Designing a minibinder against Microvirga IalB

A tryptophan on one of the target's strands, flanked by an isoleucine and an arginine, offers a broad ring for a binder to rest against. The target is the invasion associated locus B (IalB) protein of Microvirga, possibly just one domain of it, and the binder is a helical protein of 77 residues. Every structure and every effect on binding described here comes from computation, with no experimental measurement behind it.

Target sequence: MKVTSAAAAILVLSSTYALAQTPRAIGTSESWSAWRDYENKSAACYVYSDASSMKPEHLDHGRVTLFVRRLNHGKVRTEASLQAGYDFAPTAIRVVVDGRSFTMIPRGNHAWLRRTEREIEFVRALEKGRVAVVEATSKRGNKTTYTFPLKGFTTVMKKARQGCP

Starting binder: MRFLEFLRESGALGEYFRLLDIIRSFAYAEHEDEDADPEERALAAAAEKYSEEEKQRVLSRNEPFADLERALHDALQ

In silico complex, binder last:
Amino acid sequence: MKVTSAAAAILVLSSTYALAQTPRAIGTSESWSAWRDYENKSAACYVYSDASSMKPEHLDHGRVTLFVRRLNHGKVRTEASLQAGYDFAPTAIRVVVDGRSFTMIPRGNHAWLRRTEREIEFVRALEKGRVAVVEATSKRGNKTTYTFPLKGFTTVMKKARQGCP
Amino acid sequence: MRFLEFLRESGALGEYFRLLDIIRSFAYAEHEDEDADPEERALAAAAEKYSEEEKQRVLSRNEPFADLERALHDALQ
């Protein structure tokens, strides 16, 4: 059990290194959270929020979450993704951030930006915008709309840049 | 749903996204067009390296992840 307390304190450097690689929360602001974890022993940071509005309201959308992943495997990468509680139709998903339009490509219940060259632009739009609106289609053909308030995104994204330089 | 919380608390969020990288490569391969840049083409090409058995394993794990996600959410309520 983790009354580790005394032992951990005594074994300073080894314990510190082990704890530094432990997944942990690194920030929360409004609906946005930042989490640091490890992928193939490299640090990775995940910034995410659940949708605040899901339409049509009468359908079971499950949990709909927008992620921005930051990692450095020799080169810094930023990757946006969307996860829903259902499978998307194989048609493009539209994301609008305060009037700036982006496209995501789905596979199963996940989606990623169609153009990887727009990943940095997308993150900057999220930092400047007030809301992101996602328009998707379920595998059954239902048109769905999700709203993500962006208040707090810049704060947690800053934590992710600091936690995963 | 508390799936993300479960993955965080169990230290498995990174592994989950590592598996998602494979599915992501399938997405880029399936949606590749003439305007794809070199990075997008590399992601699509990565999908071609998987054997058919590996592709089915990954796709099956994604489906079980969806079911596992629901079951874990219910159990953690």

That tryptophan is Trp112. In the starting model, the binder's helix 2 covers it with Ile23, Arg24, Ala27 and Tyr28. Helix 1 and the start of helix 2 meet an aromatic patch formed by the target's Trp35, Tyr46, Tyr48 and Phe67. At the other end, acidic binder residues face a target loop bearing Arg114, Arg115 and Thr116. Each mutant is made from, and compared with, the working design, meaning the best one so far, which is initially the starting binder.

Mutant 1. E30V/E39D is predicted to bind much more weakly, and no reliable pose emerges. The binder's Glu30 forms a salt bridge with target Arg107, which valine cannot do. Its Glu39, in helix 3, rests on target Thr116, and the shorter aspartate may not reach. Either loss could be responsible.

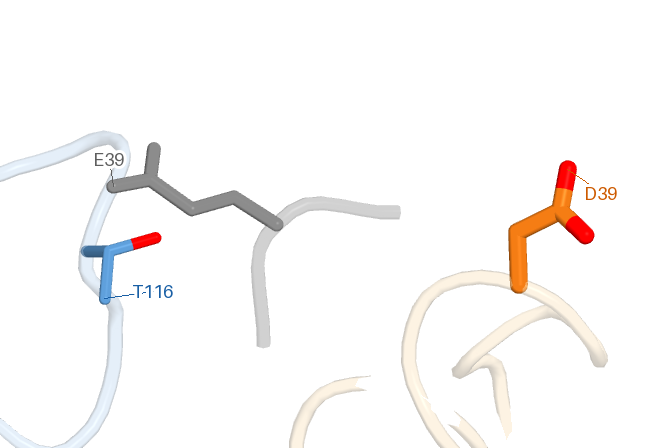
E39D laid onto the earlier pose beside target Thr116, with the old side chain gray, the new one orange and the target blue. Here and below, any dashes link polar atoms that lie close in one sampled model; the discussion ignores those that don't recur across predictions.

Mutant 2. A27M/Y28M performs about the same in silico and is not kept. In the binder, Met27 retains alanine's contacts with target Ile105 and Trp112 and also reaches Arg107. Met28 gives up tyrosine's packing and its hydrogen bond to the target's Leu113 backbone, only grazing Arg114 and Thr116. Gains and losses may cancel across this largely nonpolar surface.

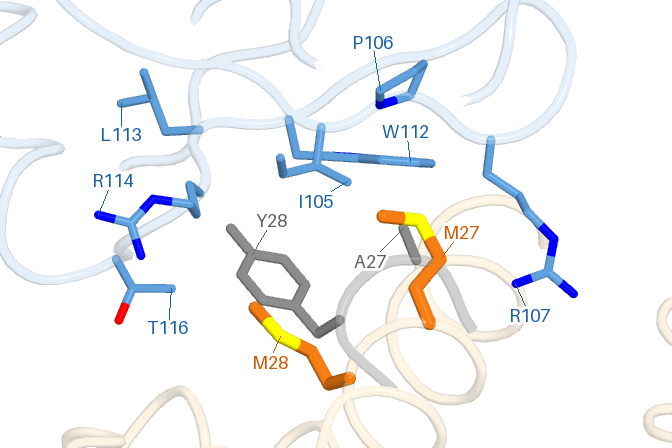
A27M/Y28M among target Ile105, Arg107, Trp112, Leu113 and Thr116.

Mutant 3. R24F/D33W/E69Y is expected to be a far weaker binder and cannot be placed with confidence. The binder's Arg24 lies on target Trp112 and pairs with Glu79, while its loop residue Asp33 pairs with target Arg114 and Arg115. Aromatic rings replace neither charge, a plausible cause. Binder Glu69, in helix 4, has little contact to lose.

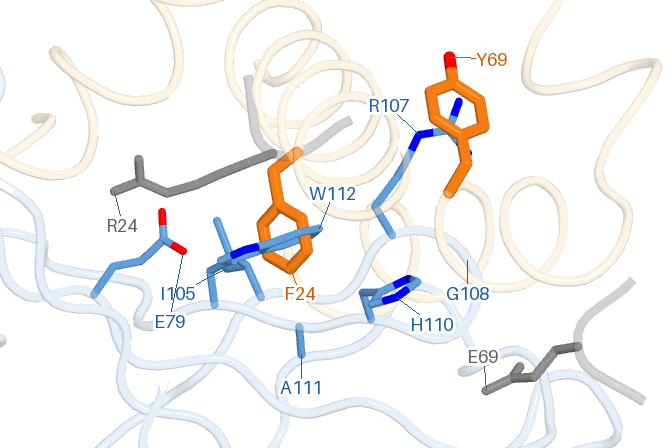
R24F and E69Y laid onto the earlier pose, with target Glu79, Arg107, His110 and Trp112.

Mutant 4. A12L/R24I/E40Q underperforms badly in silico, leaving no dependable model. Binder Ala12 only brushes target Asp37. The other substitutions neutralize the binder's salt bridges from Arg24 to target Glu79 and from Glu40 to target Arg115. Arginine may suit position 24 because it offers both a long stem for packing and a charged tip, though neither replacement is tested alone.

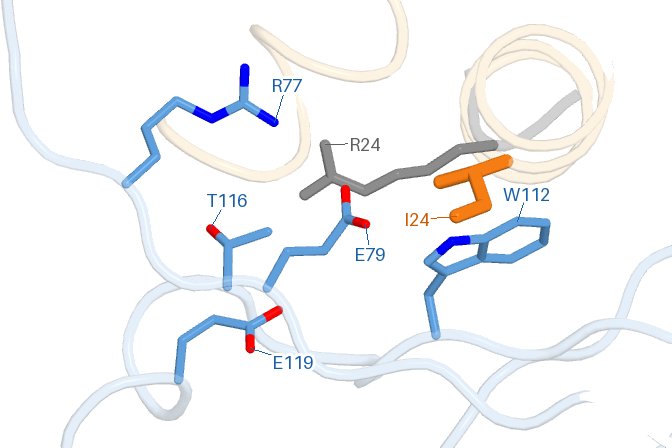
R24I laid onto the earlier pose near target Arg77, Glu79 and Trp112.

Mutant 5. G14F/F17L/E30W is predicted to bind far more weakly, with an uncertain pose. The backbone of binder Gly14 hydrogen-bonds to target Asp37, so a large side chain may not fit there. Leucine also removes the binder's Phe17 ring from target Tyr46, Phe67 and Arg69, and tryptophan at position 30 cannot form a salt bridge with target Arg107.

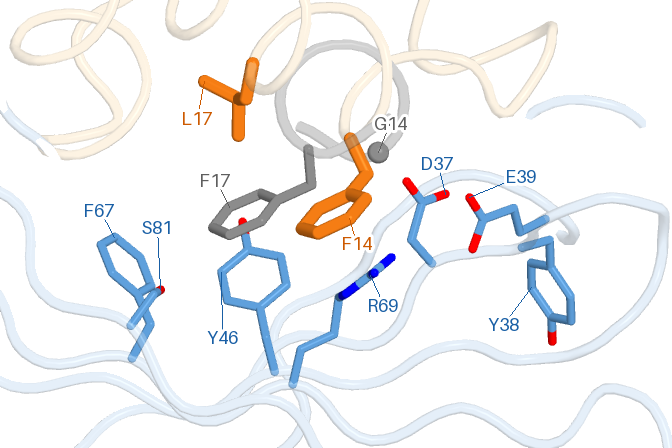
G14F and F17L near target Asp37, Tyr46, Phe67 and Arg69.

Mutant 6. With G14R/H31F/E40T, the binder is expected to be much weaker, and its placement is unresolved. Arginine might complement target Asp37, but may instead crowd the close approach of binder Gly14. The binder's His31 packs on target Ile105 and hydrogen-bonds to the Pro106 backbone, and phenylalanine lacks its polar ring atoms. Threonine at position 40 forfeits the charge facing target Arg115.

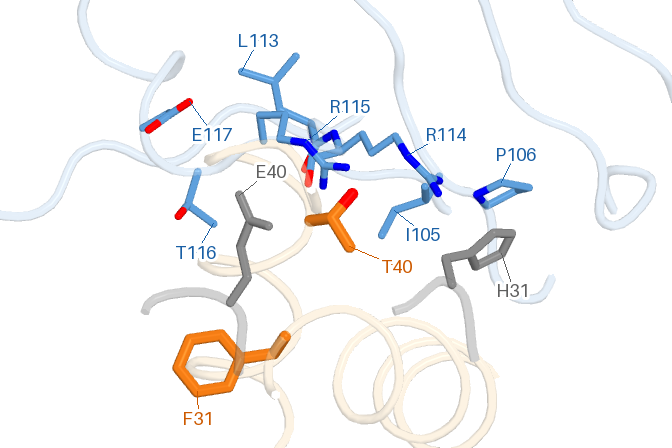
H31F and E40T laid onto the earlier pose, with target Ile105, Pro106, Arg114, Arg115 and Thr116.

Mutant 7. R8Q/F17W/E39P is predicted to bind more weakly. Binder Gln8 keeps arginine's contacts with target Trp35 and Tyr48 and adds a hydrogen bond to Tyr46, while binder Trp17 meets the same partners as phenylalanine. Proline at position 39 loses target Thr116 and may distort helix 3. The pose shifts, and binder His31 and Asp33 lose polar contacts, suggesting trouble at that end.

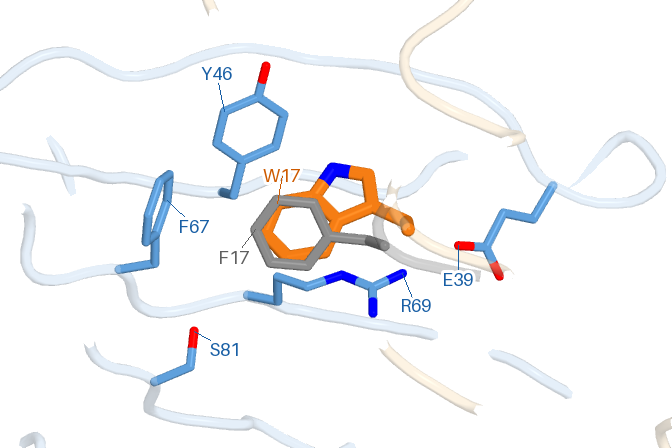
F17W beside target Tyr46, Phe67 and Arg69.

Mutant 8. G14P/Y16F/L59F falls far behind in silico and yields no trustworthy pose. Proline lacks the backbone NH that binder Gly14 can offer target Asp37. Phenylalanine lacks the hydroxyl with which binder Tyr16 bonds to target Gln83 and His110. Binder Leu59, in helix 4, only skims target Arg107, and the effect of changing it cannot be separated out.

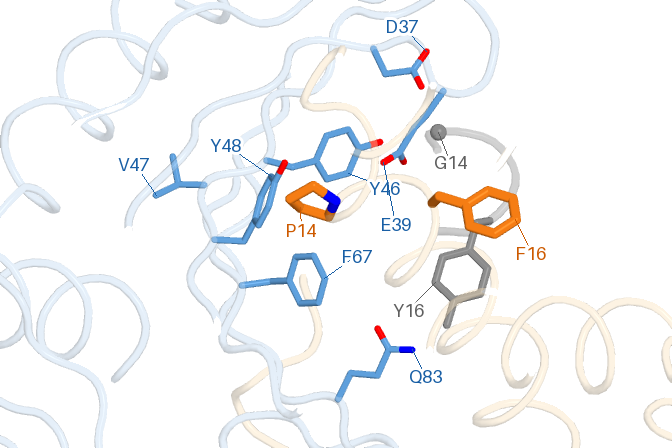
G14P and Y16F laid onto the earlier pose, with target Asp37, Tyr46, Phe67 and Gln83.

Mutant 9. L13E/Y16S is expected to be a much weaker binder, without a settled pose. Binder Leu13 sits against target Trp35 and Tyr46, so glutamate would bring a negative charge to an aromatic surface near target Asp37. Serine keeps a hydroxyl at position 16, but is probably too short to reach target Gln83 and His110.

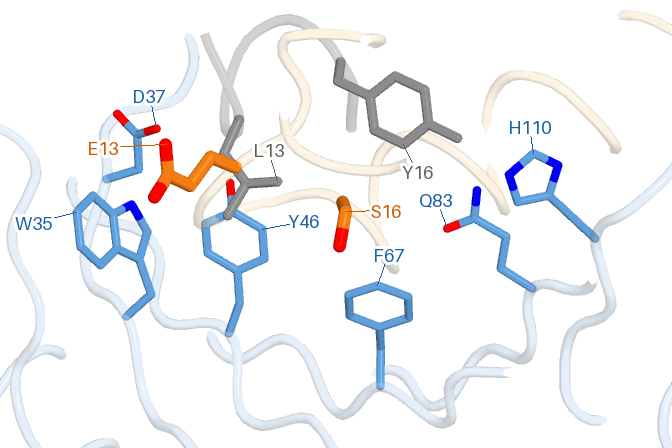
L13E and Y16S laid onto the earlier pose, with target Trp35, Asp37, Tyr46, Gln83 and His110.

Mutant 10. H31D/E39K underperforms in silico. Binder Asp31 still touches target Ile105 and gains a salt bridge with Arg114, but loses histidine's hydrogen bonds. Binder Lys39 does not hold target Thr116. As the pose shifts, the binder's Asp33 and Glu40 both release target Arg115, so the new charge pair may cost more than it brings.

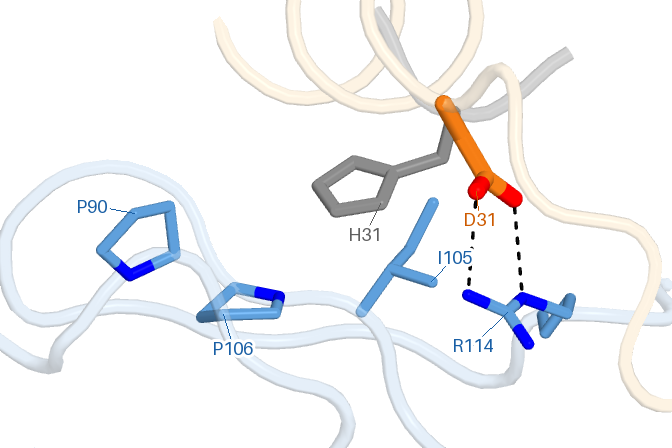
H31D near target Pro90, Ile105, Pro106 and Arg114.

Mutant 11. For E40Y/L43Q/L59W, weaker binding is predicted. Binder Tyr40 merely grazes the target loop, losing glutamate's salt bridge to Arg115 and hydrogen bond to the Thr116 backbone. Binder Gln43 is as marginal as the leucine it replaces, and Trp59 settles on target Gly108. The lost polar contacts are a likely, though unproven, cause.

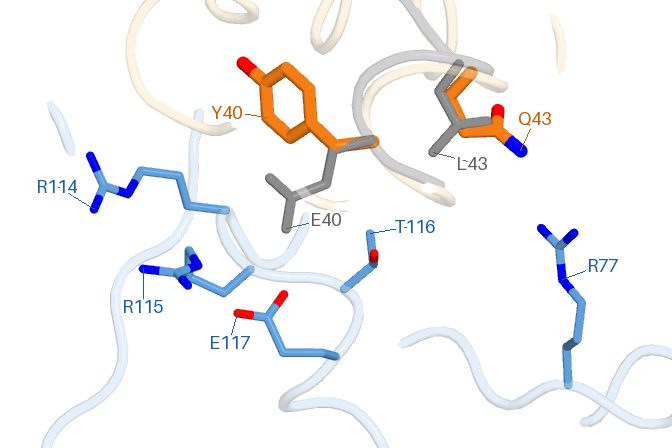
E40Y and L43Q near target Arg77, Arg114, Arg115 and Thr116.

Mutant 12. L4E/L20A is predicted to bind much more weakly, and no convincing complex forms. The binder's Leu4 packs on target Tyr48 and Phe67, and its Leu20 on target His110. Making one charged and the other small probably removes nonpolar cover from both spots.

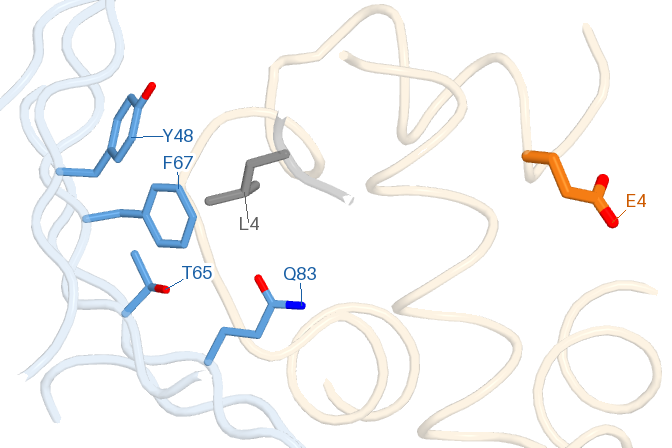
L4E laid onto the earlier pose, with target Tyr48, Thr65, Phe67 and Gln83.

Mutant 13. R8Q/L59F is predicted to bind more tightly and becomes the working design. Binder Gln8 preserves arginine's packing on target Trp35 and hydrogen bond to Tyr48. Binder Phe59 packs on target Arg107, which leucine only skimmed, and an aromatic face suits arginine's flat, charged group. Neither substitution can be credited alone. Each also appears in an earlier, weaker mutant, where its companions may have been the problem.

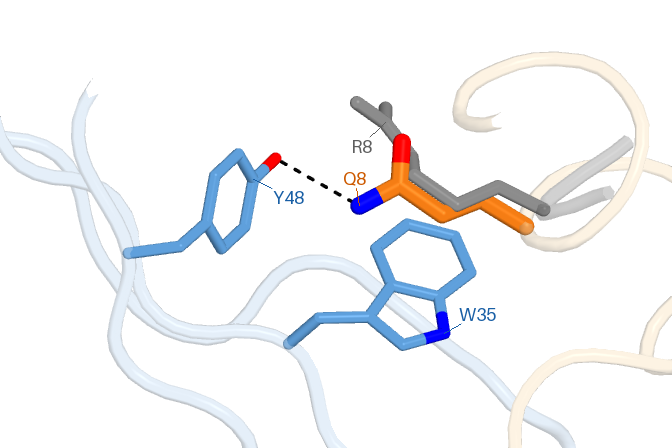
R8Q beside target Trp35 and Tyr48.

Mutant 14. S51T/D67R/L76E is expected to be a much stronger binder and takes over as the working design. Binder Glu76 forms a salt bridge with target Arg63, whereas leucine had no lasting contact. The pose shifts, and binder Met1 replaces Leu4 against target Tyr48 and Phe67, also bonding to Tyr48 through its backbone. The new charge pair and the repacking may both help. Binder Thr51 and Arg67 have no stable target partners, so contacts do not explain any part they play.

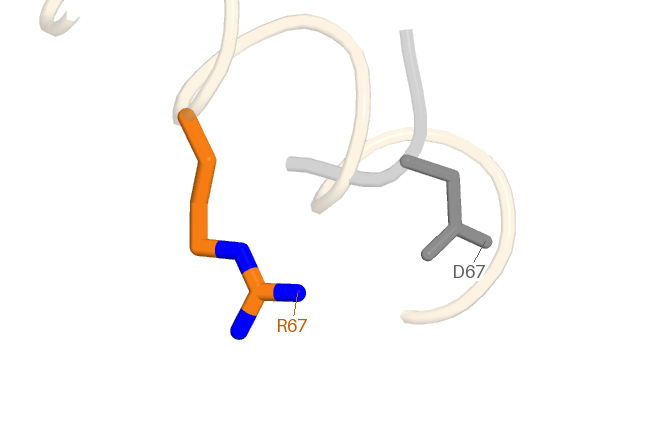
D67R with the old binder laid onto the new pose, where no target residue is close enough to be drawn.

Mutant 15. I23V/E40T underperforms the new working design by a wide margin in silico, with no reliable pose. Valine is a carbon short of binder Ile23, which packs on target Arg107 and Trp112, and may leave a gap. Threonine again removes the binder's Glu40 charge opposite target Arg115. Even a conservative substitution is hard to judge in such company.

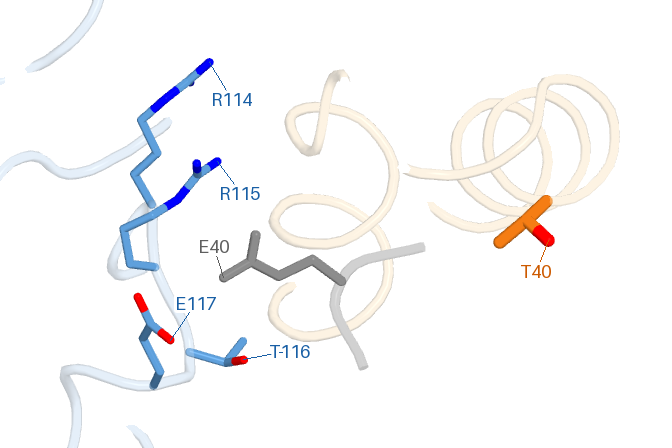
E40T laid onto the earlier pose, with target Arg114, Arg115, Thr116 and Glu117.

Mutant 16. Q8E/R70F is expected to be a weaker binder. In the working design, binder Gln8 now rests on the target's Arg24 and Trp35, contacts that glutamate does not sustain. Binder Arg70 pairs with target Asp60 and hydrogen-bonds to the Gly85 backbone, whereas phenylalanine only brushes them. This polar spot seems to suit a charged hydrogen-bond donor.

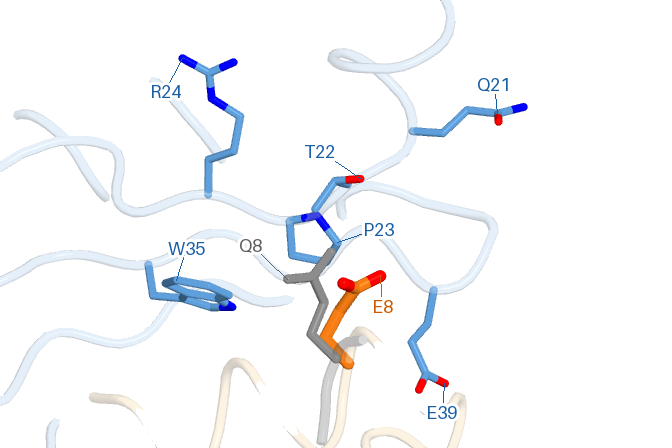
Q8E near target Pro23, Arg24 and Trp35.

Mutant 17. Much weaker binding is predicted for E39M/F59G. Binder Met39 loses glutamate's packing and hydrogen bond with target Thr116. Binder Gly59 has no side chain for target Arg107 and may loosen helix 4. The pose moves too, pulling binder Met1 off target Tyr48 and bringing binder Arg2 near the like-charged target Arg63.

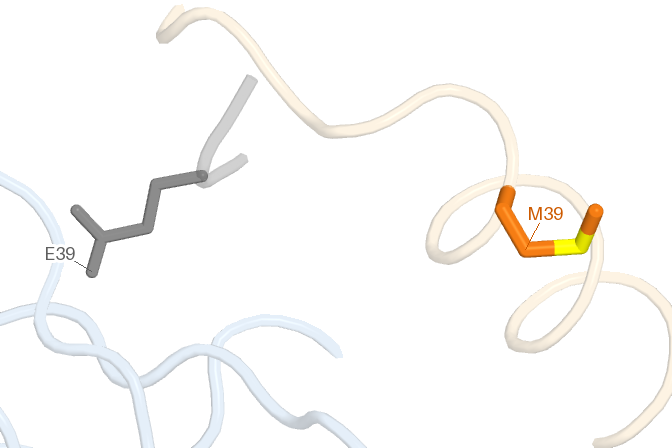
E39M with the old binder laid onto the new pose, where no target residue is close enough to be drawn.

Mutant 18. M1Q/T51S/E69Q underperforms heavily in silico. Binder Met1 packs on target Tyr48, Arg63, Thr65 and Phe67, but polar glutamine only grazes Arg63. Binder Leu4 returns to the aromatic rings, apparently without compensating. Binder Gln69 loses glutamate's contact with target Arg63, as does the unchanged His73. Position 51 has no steady contact either way.

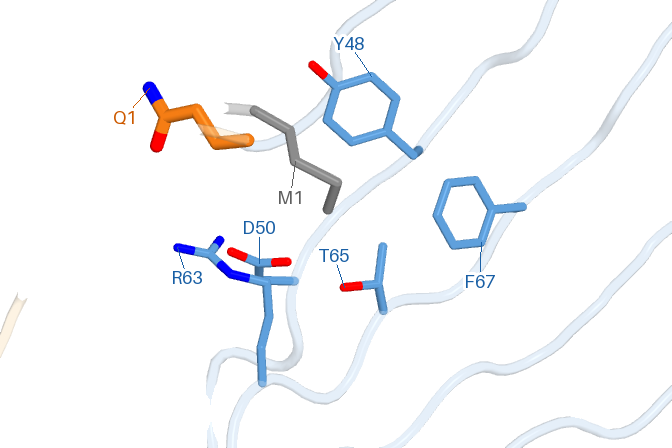
M1Q near target Tyr48, Arg63, Thr65 and Phe67.

The best design overall is mutant 14, which carries R8Q/S51T/L59F/D67R/L76E. It is predicted to bind much more tightly than the starting binder, and its interface is modelled with confidence.

Final binder: MRFLEFLQESGALGEYFRLLDIIRSFAYAEHEDEDADPEERALAAAAEKYTEEEKQRVFSRNEPFARLERALHDAEQ

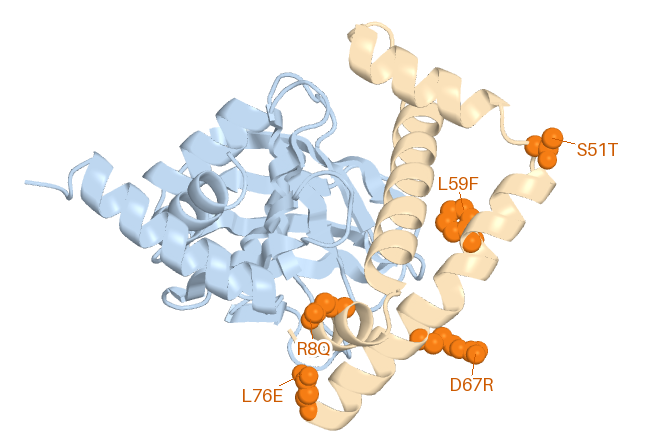
The final complex, with the target pale blue, the binder pale orange and side chains that differ from the start as orange spheres.

What does this target want? Every mutant combines substitutions, so preferences at single positions are inferences. The predictions favor nonpolar cover for the target's rings: binder Met1 on Tyr48 and Phe67, Leu4 on Trp35, Phe17 on Tyr46, Leu20 on His110, and Ile23 and Ala27 on Trp112. Methionines at binder positions 27 and 28 are tolerated together. The favored design also sets neutral Gln8 against target Trp35 and aromatic Phe59 against target Arg107.

Around these patches, the predictions favor complementary charge. The binder's acidic Asp21, Glu30, Asp33, Glu40 and Glu76 face the target's Arg69, Arg107, Arg114, Arg115 and Arg63, and its Arg24 and Arg70 pair with target Glu79 and Asp60. Binder His31 and Glu39 add hydrogen bonds to the target's Pro106 backbone and Thr116. The changes to avoid, on this computed evidence, are bulk or proline at binder position 14, acidic residues on the aromatic patch, trimmed nonpolar side chains and broken salt bridges, even where another contact is gained in exchange.